# Designing a nanobody against YedF

The target is the bacterial sulfurtransferase-like selenium metabolism protein YedF.

Target sequence: MPMPDSETVLLIPRYGMGNAEPDLQLKVMSTYLKLLDENNLLPAIICFYTEGVKLTVEGSPVLDVLQSLEAKGVRIIVCVNCLTYYDLSDKFRVGIECGLTDIIEAQWHASKVLSL

Starting nanobody, numbered sequentially along the chain: QVQLQESGGGLVAAGGSLRLSCAASGNISSKYEMGWYRQAPGKERELVASIWSKNATNYADSVKGRFTISRDNAKNTVYLAMASLKPEDTAVYYCAAASIFTLGGGQLDEEKYPYWGQGTQVTVSS

Predicted complex (target, then binder):
Amino acid sequence: MPMPDSETVLLIPRYGMGNAEPDLQLKVMSTYLKLLDENNLLPAIICFYTEGVKLTVEGSPVLDVLQSLEAKGVRIIVCVNCLTYYDLSDKFRVGIECGLTDIIEAQWHASKVLSL
Amino acid sequence: QVQLQESGGGLVAAGGSLRLSCAASGNISSKYEMGWYRQAPGKERELVASIWSKNATNYADSVKGRFTISRDNAKNTVYLAMASLKPEDTAVYYCAAASIFTLGGGQLDEEKYPYWGQGTQVTVSS
């Protein structure tokens, strides 16, 4: 069974990856996550905050891949205040709700933090 | 700083059921991986089941379909529902916990769990 890389944390602050047109940003994010899953490149923790929390809710194009990563041992934490801001708390479908203190703890324990 | 207390063990006939509970002190709800391990006489301790969320569970092959792990974050408690028990399930069952930040994700490595209960005996008679 593949195991997460205990040293790596991903931060996902946006509804997409990079800085471009929204549909390109989302397509690149979707492809990136799919490739992590397909190749078992498993971060220890993925943190979603601000606009990124929209990727963890019902209707998200990446929901299936995030659930697959979680089943492989990737731990997904999602900013509760951000879900509340967007009125998405009842649509949240993957990972667990967290506070900013938990995101900071993930960052400080990791050897490698990648912000997408 | 985390203390774990198992309960629900006992003697049961083969084919029977038990439900183990692990009550935790401190705030261990959403940020802890929780698990059940067991050790039979003369054997190495082995993973039985682990849980982080309802969608993130793991089971030993020997218990799949018979055992169910669950957690109640409001009660700070993890459960192991054991059905169709066999004499081979006889062991001391231990609850273990670690924060996901200390583990670095959903690790199954027994050595990385700092918190353990005292264990509860399960004996399955033939």

All structures and binding effects described here are predicted by computation rather than measured in an experiment.

## Round 1: T102N + Q107G

Both replacements fall in the binder's CDR3. T102 grazes target H109, while Q107 rests against target M3 and hydrogen-bonds to the P4 backbone.

The variant ranks worse, so the starting sequence remains the working design. No reliable pose emerges. Glycine may cost the loop an anchor and loosen it, but T102N could also contribute.

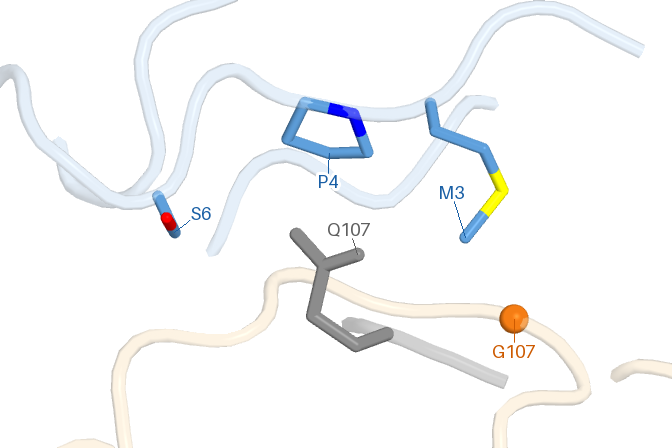
Q107G near target M3, P4 and S6, with the old side chain gray, the new residue orange and target residues blue. These views use one predicted model apiece and draw its polar contacts as dashes; only those that persist from model to model count as bonds in the text.

## Round 2: K31P + G104L

In CDR1, K31 brushes target I96 and D102. In CDR3, G104 makes only glancing contact with target P4, S6 and A44.

Predicted affinity increases, and both replacements are kept. P31 settles against target I77 and D102, and L104 reaches target V9, I45 and H109. The pose shifts, giving up some packing by binder S30 and W52 but letting binder W52, S53 and N55 hydrogen-bond to target E70. Both the new nonpolar contacts and these bonds plausibly help.

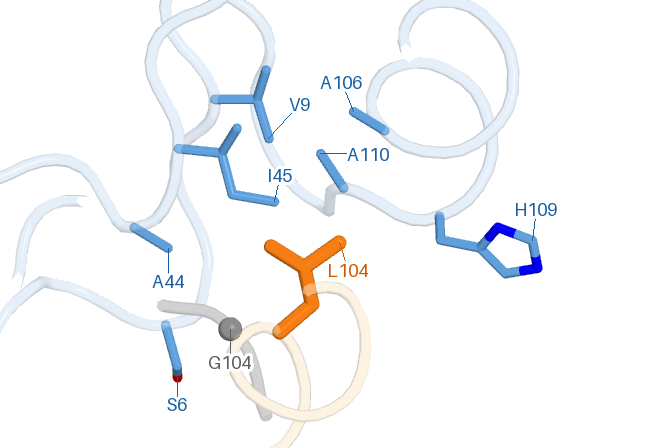
G104L among target V9, I45, H109 and their neighbors.

## Round 3: N55H + L104G

N55, in CDR2, lies against target Q67 and hydrogen-bonds to target E70 and the R93 backbone. L104 covers target V9, I45 and H109.

This pair ranks worse and is dropped. The binder docks differently, with H55 skimming target E97, G99 and D102, and G104 forming a backbone hydrogen bond with target G73. Removing a hydrophobic anchor and a polar one together probably undermines the previous pose.

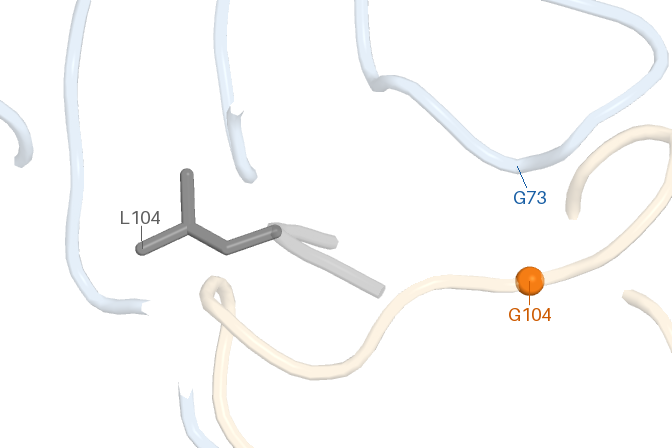
L104G near target G73, with the old binder superimposed on the new pose.

## Round 4: W52E + F101N

W52 in CDR2 hydrogen-bonds to target E70 and spreads over E70, R75, I77 and I96. F101 in CDR3 contacts target I45 and the helix residues D102, E105 and A106.

Predicted affinity decreases sharply, and the working design stands. The variant cannot be placed with confidence. Swapping large aromatics for smaller polar groups likely sacrifices buried surface, and the glutamate may repel target E70.

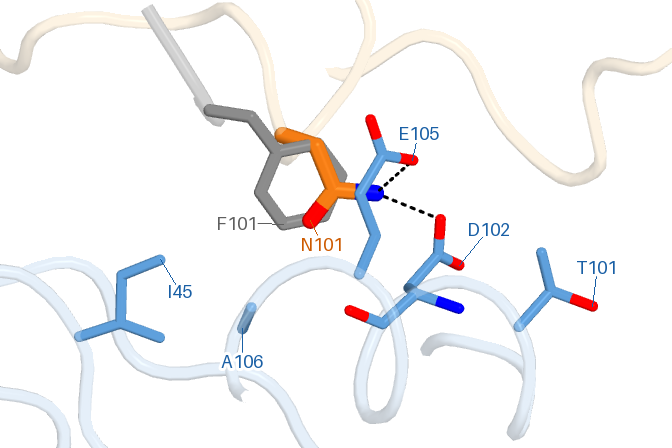
F101N with target I45, D102, E105 and A106.

## Round 5: S53W + A56P

These small CDR2 residues both face target E70, S53 through a hydrogen bond and A56 through packing.

The result ranks far worse, has no dependable pose and is discarded. Tryptophan may be too bulky for the serine's place, and proline may distort the loop; either could account for the loss.

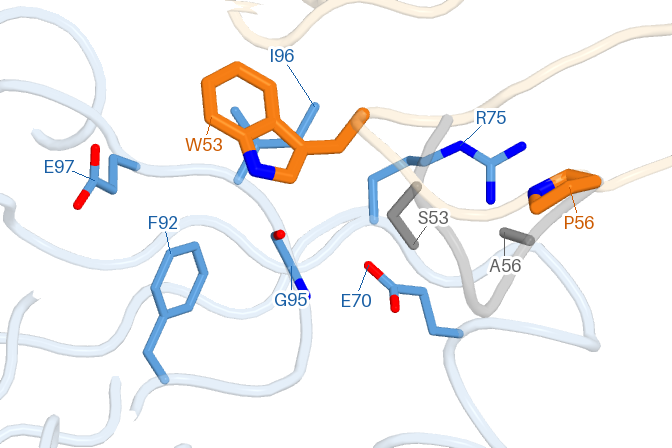
S53W + A56P laid onto the earlier pose, near target E70, G95 and I96.

## Round 6: S29Y + N55Q

S29 in CDR1 scarcely reaches target D102. N55 contacts target Q67 and hydrogen-bonds to target E70 and the R93 backbone.

Predicted affinity decreases, so neither replacement stays. Y29 remains peripheral, and Q55 keeps the Q67 contact without the hydrogen bonds. Glutamine's extra methylene probably carries the amide out of position, and a new bond from binder S30 to target D102 apparently cannot compensate.

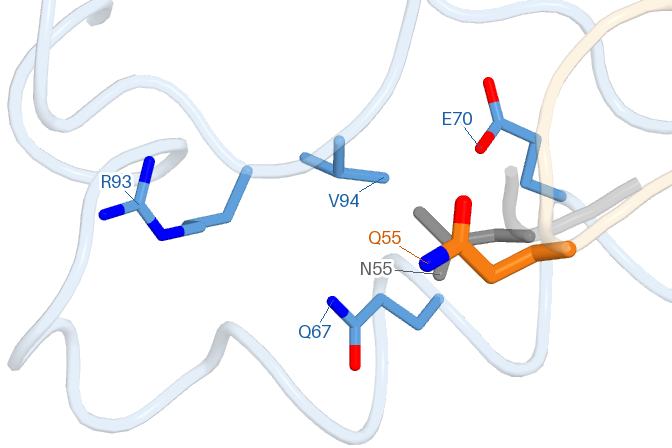
N55Q beside target Q67, E70, R93 and V94.

## Round 7: P31I + A56P

P31 in CDR1 sits against target I77 and D102, and A56 in CDR2 against target E70.

The variant ranks far worse and is set aside, with no trustworthy pose to inspect. A56P has now appeared in two large losses, which suggests that CDR2 tolerates proline poorly here, although it has not been tested alone.

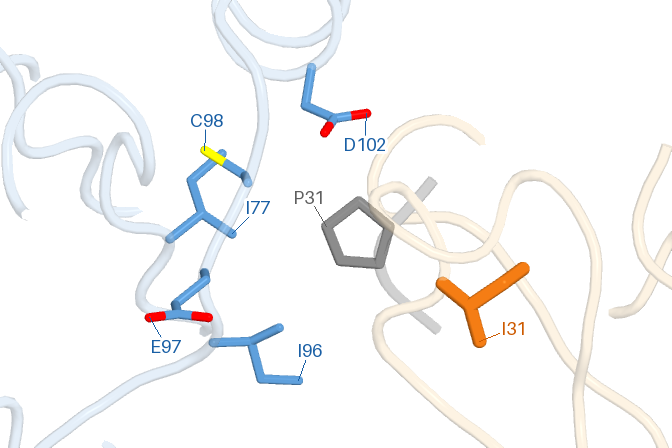
P31I near target I77, I96 and D102.

## Round 8: S53N + L103K

S53 hydrogen-bonds to target E70, while L103 in CDR3 leans on target R75.

The ranking is essentially unchanged, and the working design is retained. N53 keeps the E70 bond and adds one to the target G95 backbone, whereas K103 leaves R75 and only brushes target M3. Elsewhere, binder S30, E33 and F101 gain contacts while N55 and I100 lose some, so the effects may simply cancel.

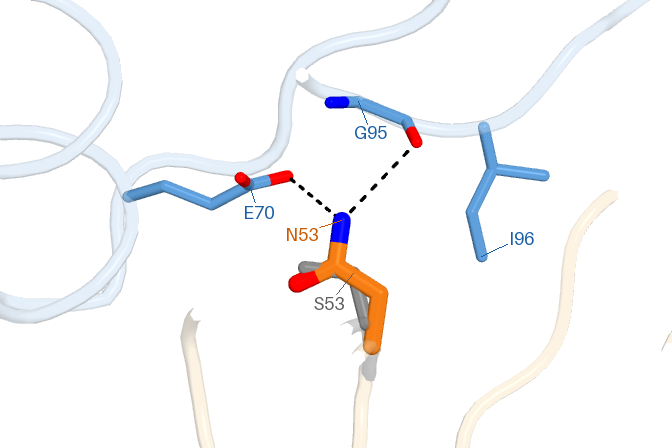
S53N with target E70, G95 and I96.

## Round 9: W52Y + S53T

These CDR2 neighbors both hydrogen-bond to target E70, and the W52 ring also lies across target R75, I77 and I96.

The pair ranks better and enters the working design. Y52 still contacts target E70, R75 and I96, and now hydrogen-bonds to the I76 backbone. T53 retains the E70 bond and adds packing against target E70, G95 and I96, while binder P31 also picks up I96. Tyrosine's hydroxyl and threonine's extra methyl seem to give a closer fit to the target strands.

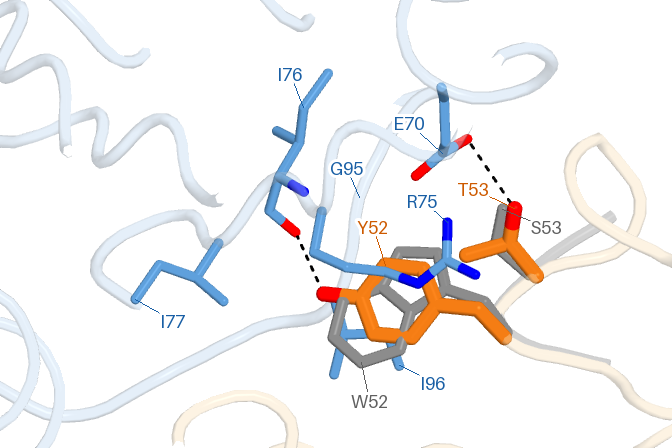
W52Y + S53T against target E70, R75, I76, G95 and I96.

## Round 10: Y32N + Q107M

Y32 in CDR1 has marginal contact with target I96, and Q107 in CDR3 rests on target M3.

Predicted affinity holds about level, and the replacements are not adopted. N32 stays marginal, M107 finds no lasting partner, and binder L103 slips off target R75. These contacts appear to contribute little.

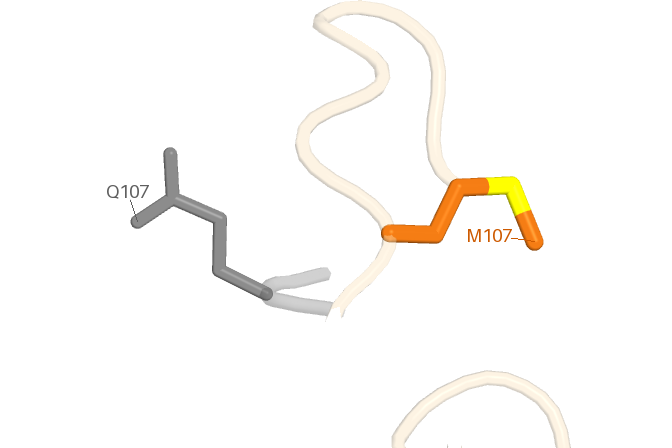
Q107M with the old binder laid onto the new pose and no target residue near enough to draw.

## Round 11: Y52L + F101G

Y52 lies over target E70, R75 and I96 and bonds to the I76 backbone. F101 meets target I45, D102, E105 and A106.

Predicted affinity decreases steeply, and the variant, which yields no convincing pose, is dropped. Leucine has neither tyrosine's flat ring nor its hydroxyl, and glycine has no side chain, so both loops probably lose their grip.

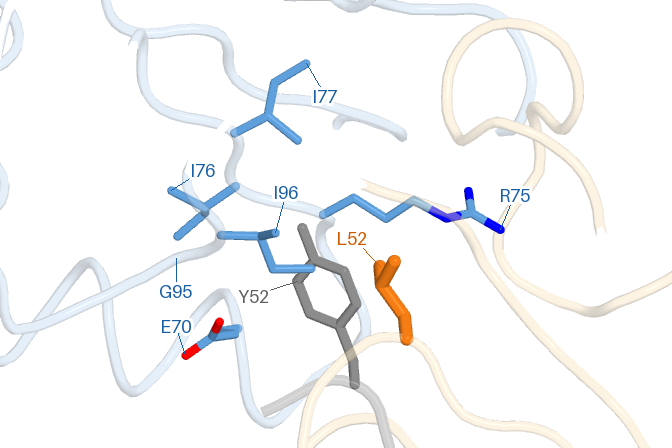
Y52L near target E70, R75, I76 and I96.

## Round 12: F101L + L103R

Within CDR3, F101 spans target I45, D102, E105 and A106, and L103 touches target R75.

The variant ranks about the same, leaving the working design in place. L101 holds only target E105 and A106, and R103 lies against R75 despite their like charges. New packing of binder E33 on R75 and binder I100 on target I77 may offset those costs. Position 101 apparently does not need an aromatic ring.

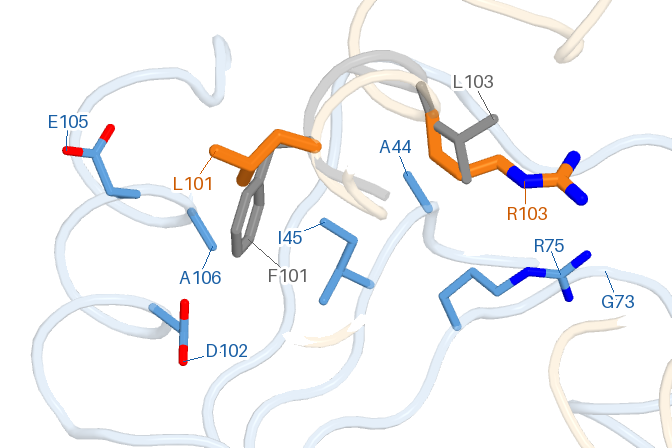
F101L + L103R with target R75, E105 and A106.

## Round 13: Y52F + L104I

Y52 combines its ring contacts with a hydrogen bond to the target I76 backbone. L104 nestles among target V9, I45 and H109.

This variant ranks far worse and is rejected. F52 keeps target R75 and I96 but loses E70 and the backbone bond, and I104 no longer reaches V9. Binder T53 and N55 also shed packing, although F101 gains target I77. The missing hydroxyl and isoleucine's different branching are both plausible causes, a reminder that conservative replacements can be costly.

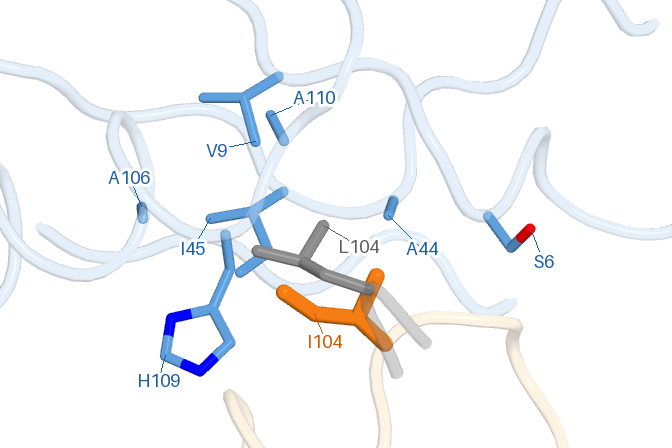
L104I among target V9, I45 and H109.

## Round 14: S30G + I100L

In the current working design, CDR1 residue S30 hydrogen-bonds to target D102, and CDR3 residue I100 contacts target I45 and R75.

Predicted affinity decreases, and the pair is not kept. L100 preserves the same partners, while G30 hardly reaches D102. The lost bond or a more flexible CDR1 is the likelier cause, though leucine may also fit less well.

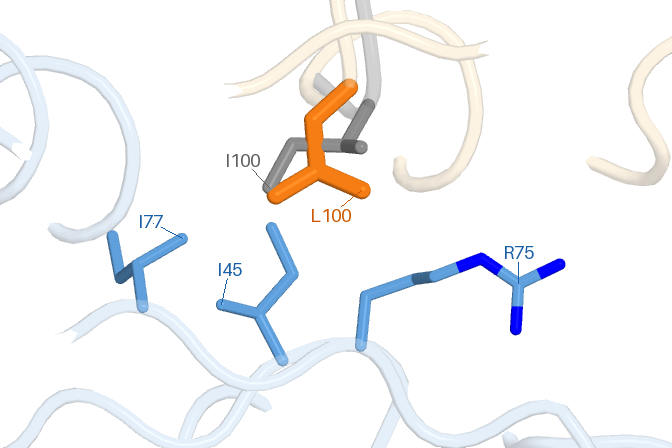
I100L beside target I45, R75 and I77.

## Round 15: S30R + F101I

S30 bonds to target D102, which F101 also touches, along with target I45, E105 and A106.

Predicted affinity increases, and both replacements are carried forward. R30 gives up the D102 bond and lies against target E97, while I101 contacts target E105, A106 and H109. Arginine may suit this acidic neighborhood, although no salt bridge is modelled, and isoleucine may fit the helix face better. Their contributions cannot be separated.

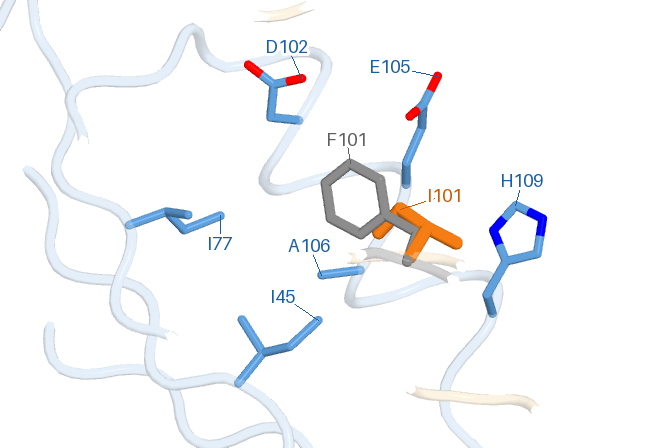
F101I along target D102, E105, A106 and H109.

## Round 16: N55H + Q107R

N55 hydrogen-bonds to target E70, and Q107 lies against target M3.

The pair ranks worse, so the working design is unchanged. R107 maintains the M3 contact, but H55 rests on target Q67 without bonding to E70. Every variant replacing N55 has lost this bond and ranked lower, which suggests that asparagine's geometry matters, though each carried a second replacement.

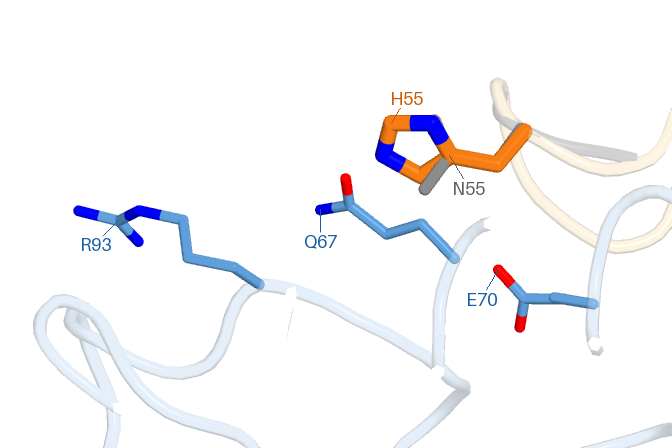
N55H near target Q67, E70 and R93.

## Round 17: S29R + T53S

S29 only grazes target D102. T53 hydrogen-bonds to target E70 and fits against E70, G95 and I96.

Predicted affinity decreases, and neither replacement is taken up. R29 merely brushes target E97, and S53 keeps the hydrogen bond but loses the packing. Binder N55 regains its bond to the target R93 backbone, while binder I101 loses target A106. The missing threonine methyl is a reasonable explanation.

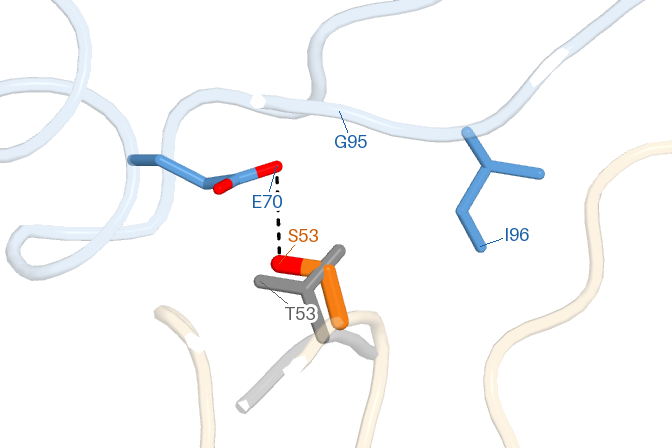
T53S with target E70, G95 and I96.

## The final design and what YedF favors

The best design comes from round 15 and carries S30R + K31P + W52Y + S53T + F101I + G104L. It ranks far better than the start, with a moderately confident predicted interface.

Final sequence: QVQLQESGGGLVAAGGSLRLSCAASGNISRPYEMGWYRQAPGKERELVASIYTKNATNYADSVKGRFTISRDNAKNTVYLAMASLKPEDTAVYYCAAASIITLLGGQLDEEKYPYWGQGTQVTVSS

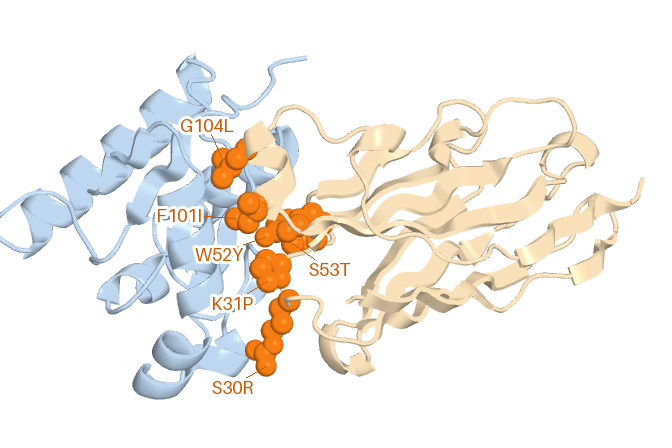
The final complex, with the target pale blue, the binder pale orange and side chains that differ from the start as orange spheres.

The predictions favor a CDR2 that combines hydrogen bonding with close packing around target E70. That means tyrosine at binder position 52 to reach the target I76 backbone, threonine at 53, asparagine at 55 and a small alanine at 56.

In CDR3, they favor hydrophobic side chains: I100 against target I45, R75 and I77, isoleucine or a comparable residue at 101 against the target helix, and leucine at 104 reaching target V9, I45 and H109. In CDR1, P31 supplies compact packing near target I77 and I96, R30 meets target E97, and the untested E33 forms a salt bridge with target R75. Binder positions 32, 103 and 107 look more tolerant.

Because all replacements came in pairs, these assignments remain inferences. With that caveat, the predictions argue against leucine, phenylalanine or glutamate at 52, great bulk at 53, longer side chains at 55, proline at 56, glycine or asparagine at 101, and glycine or isoleucine at 104.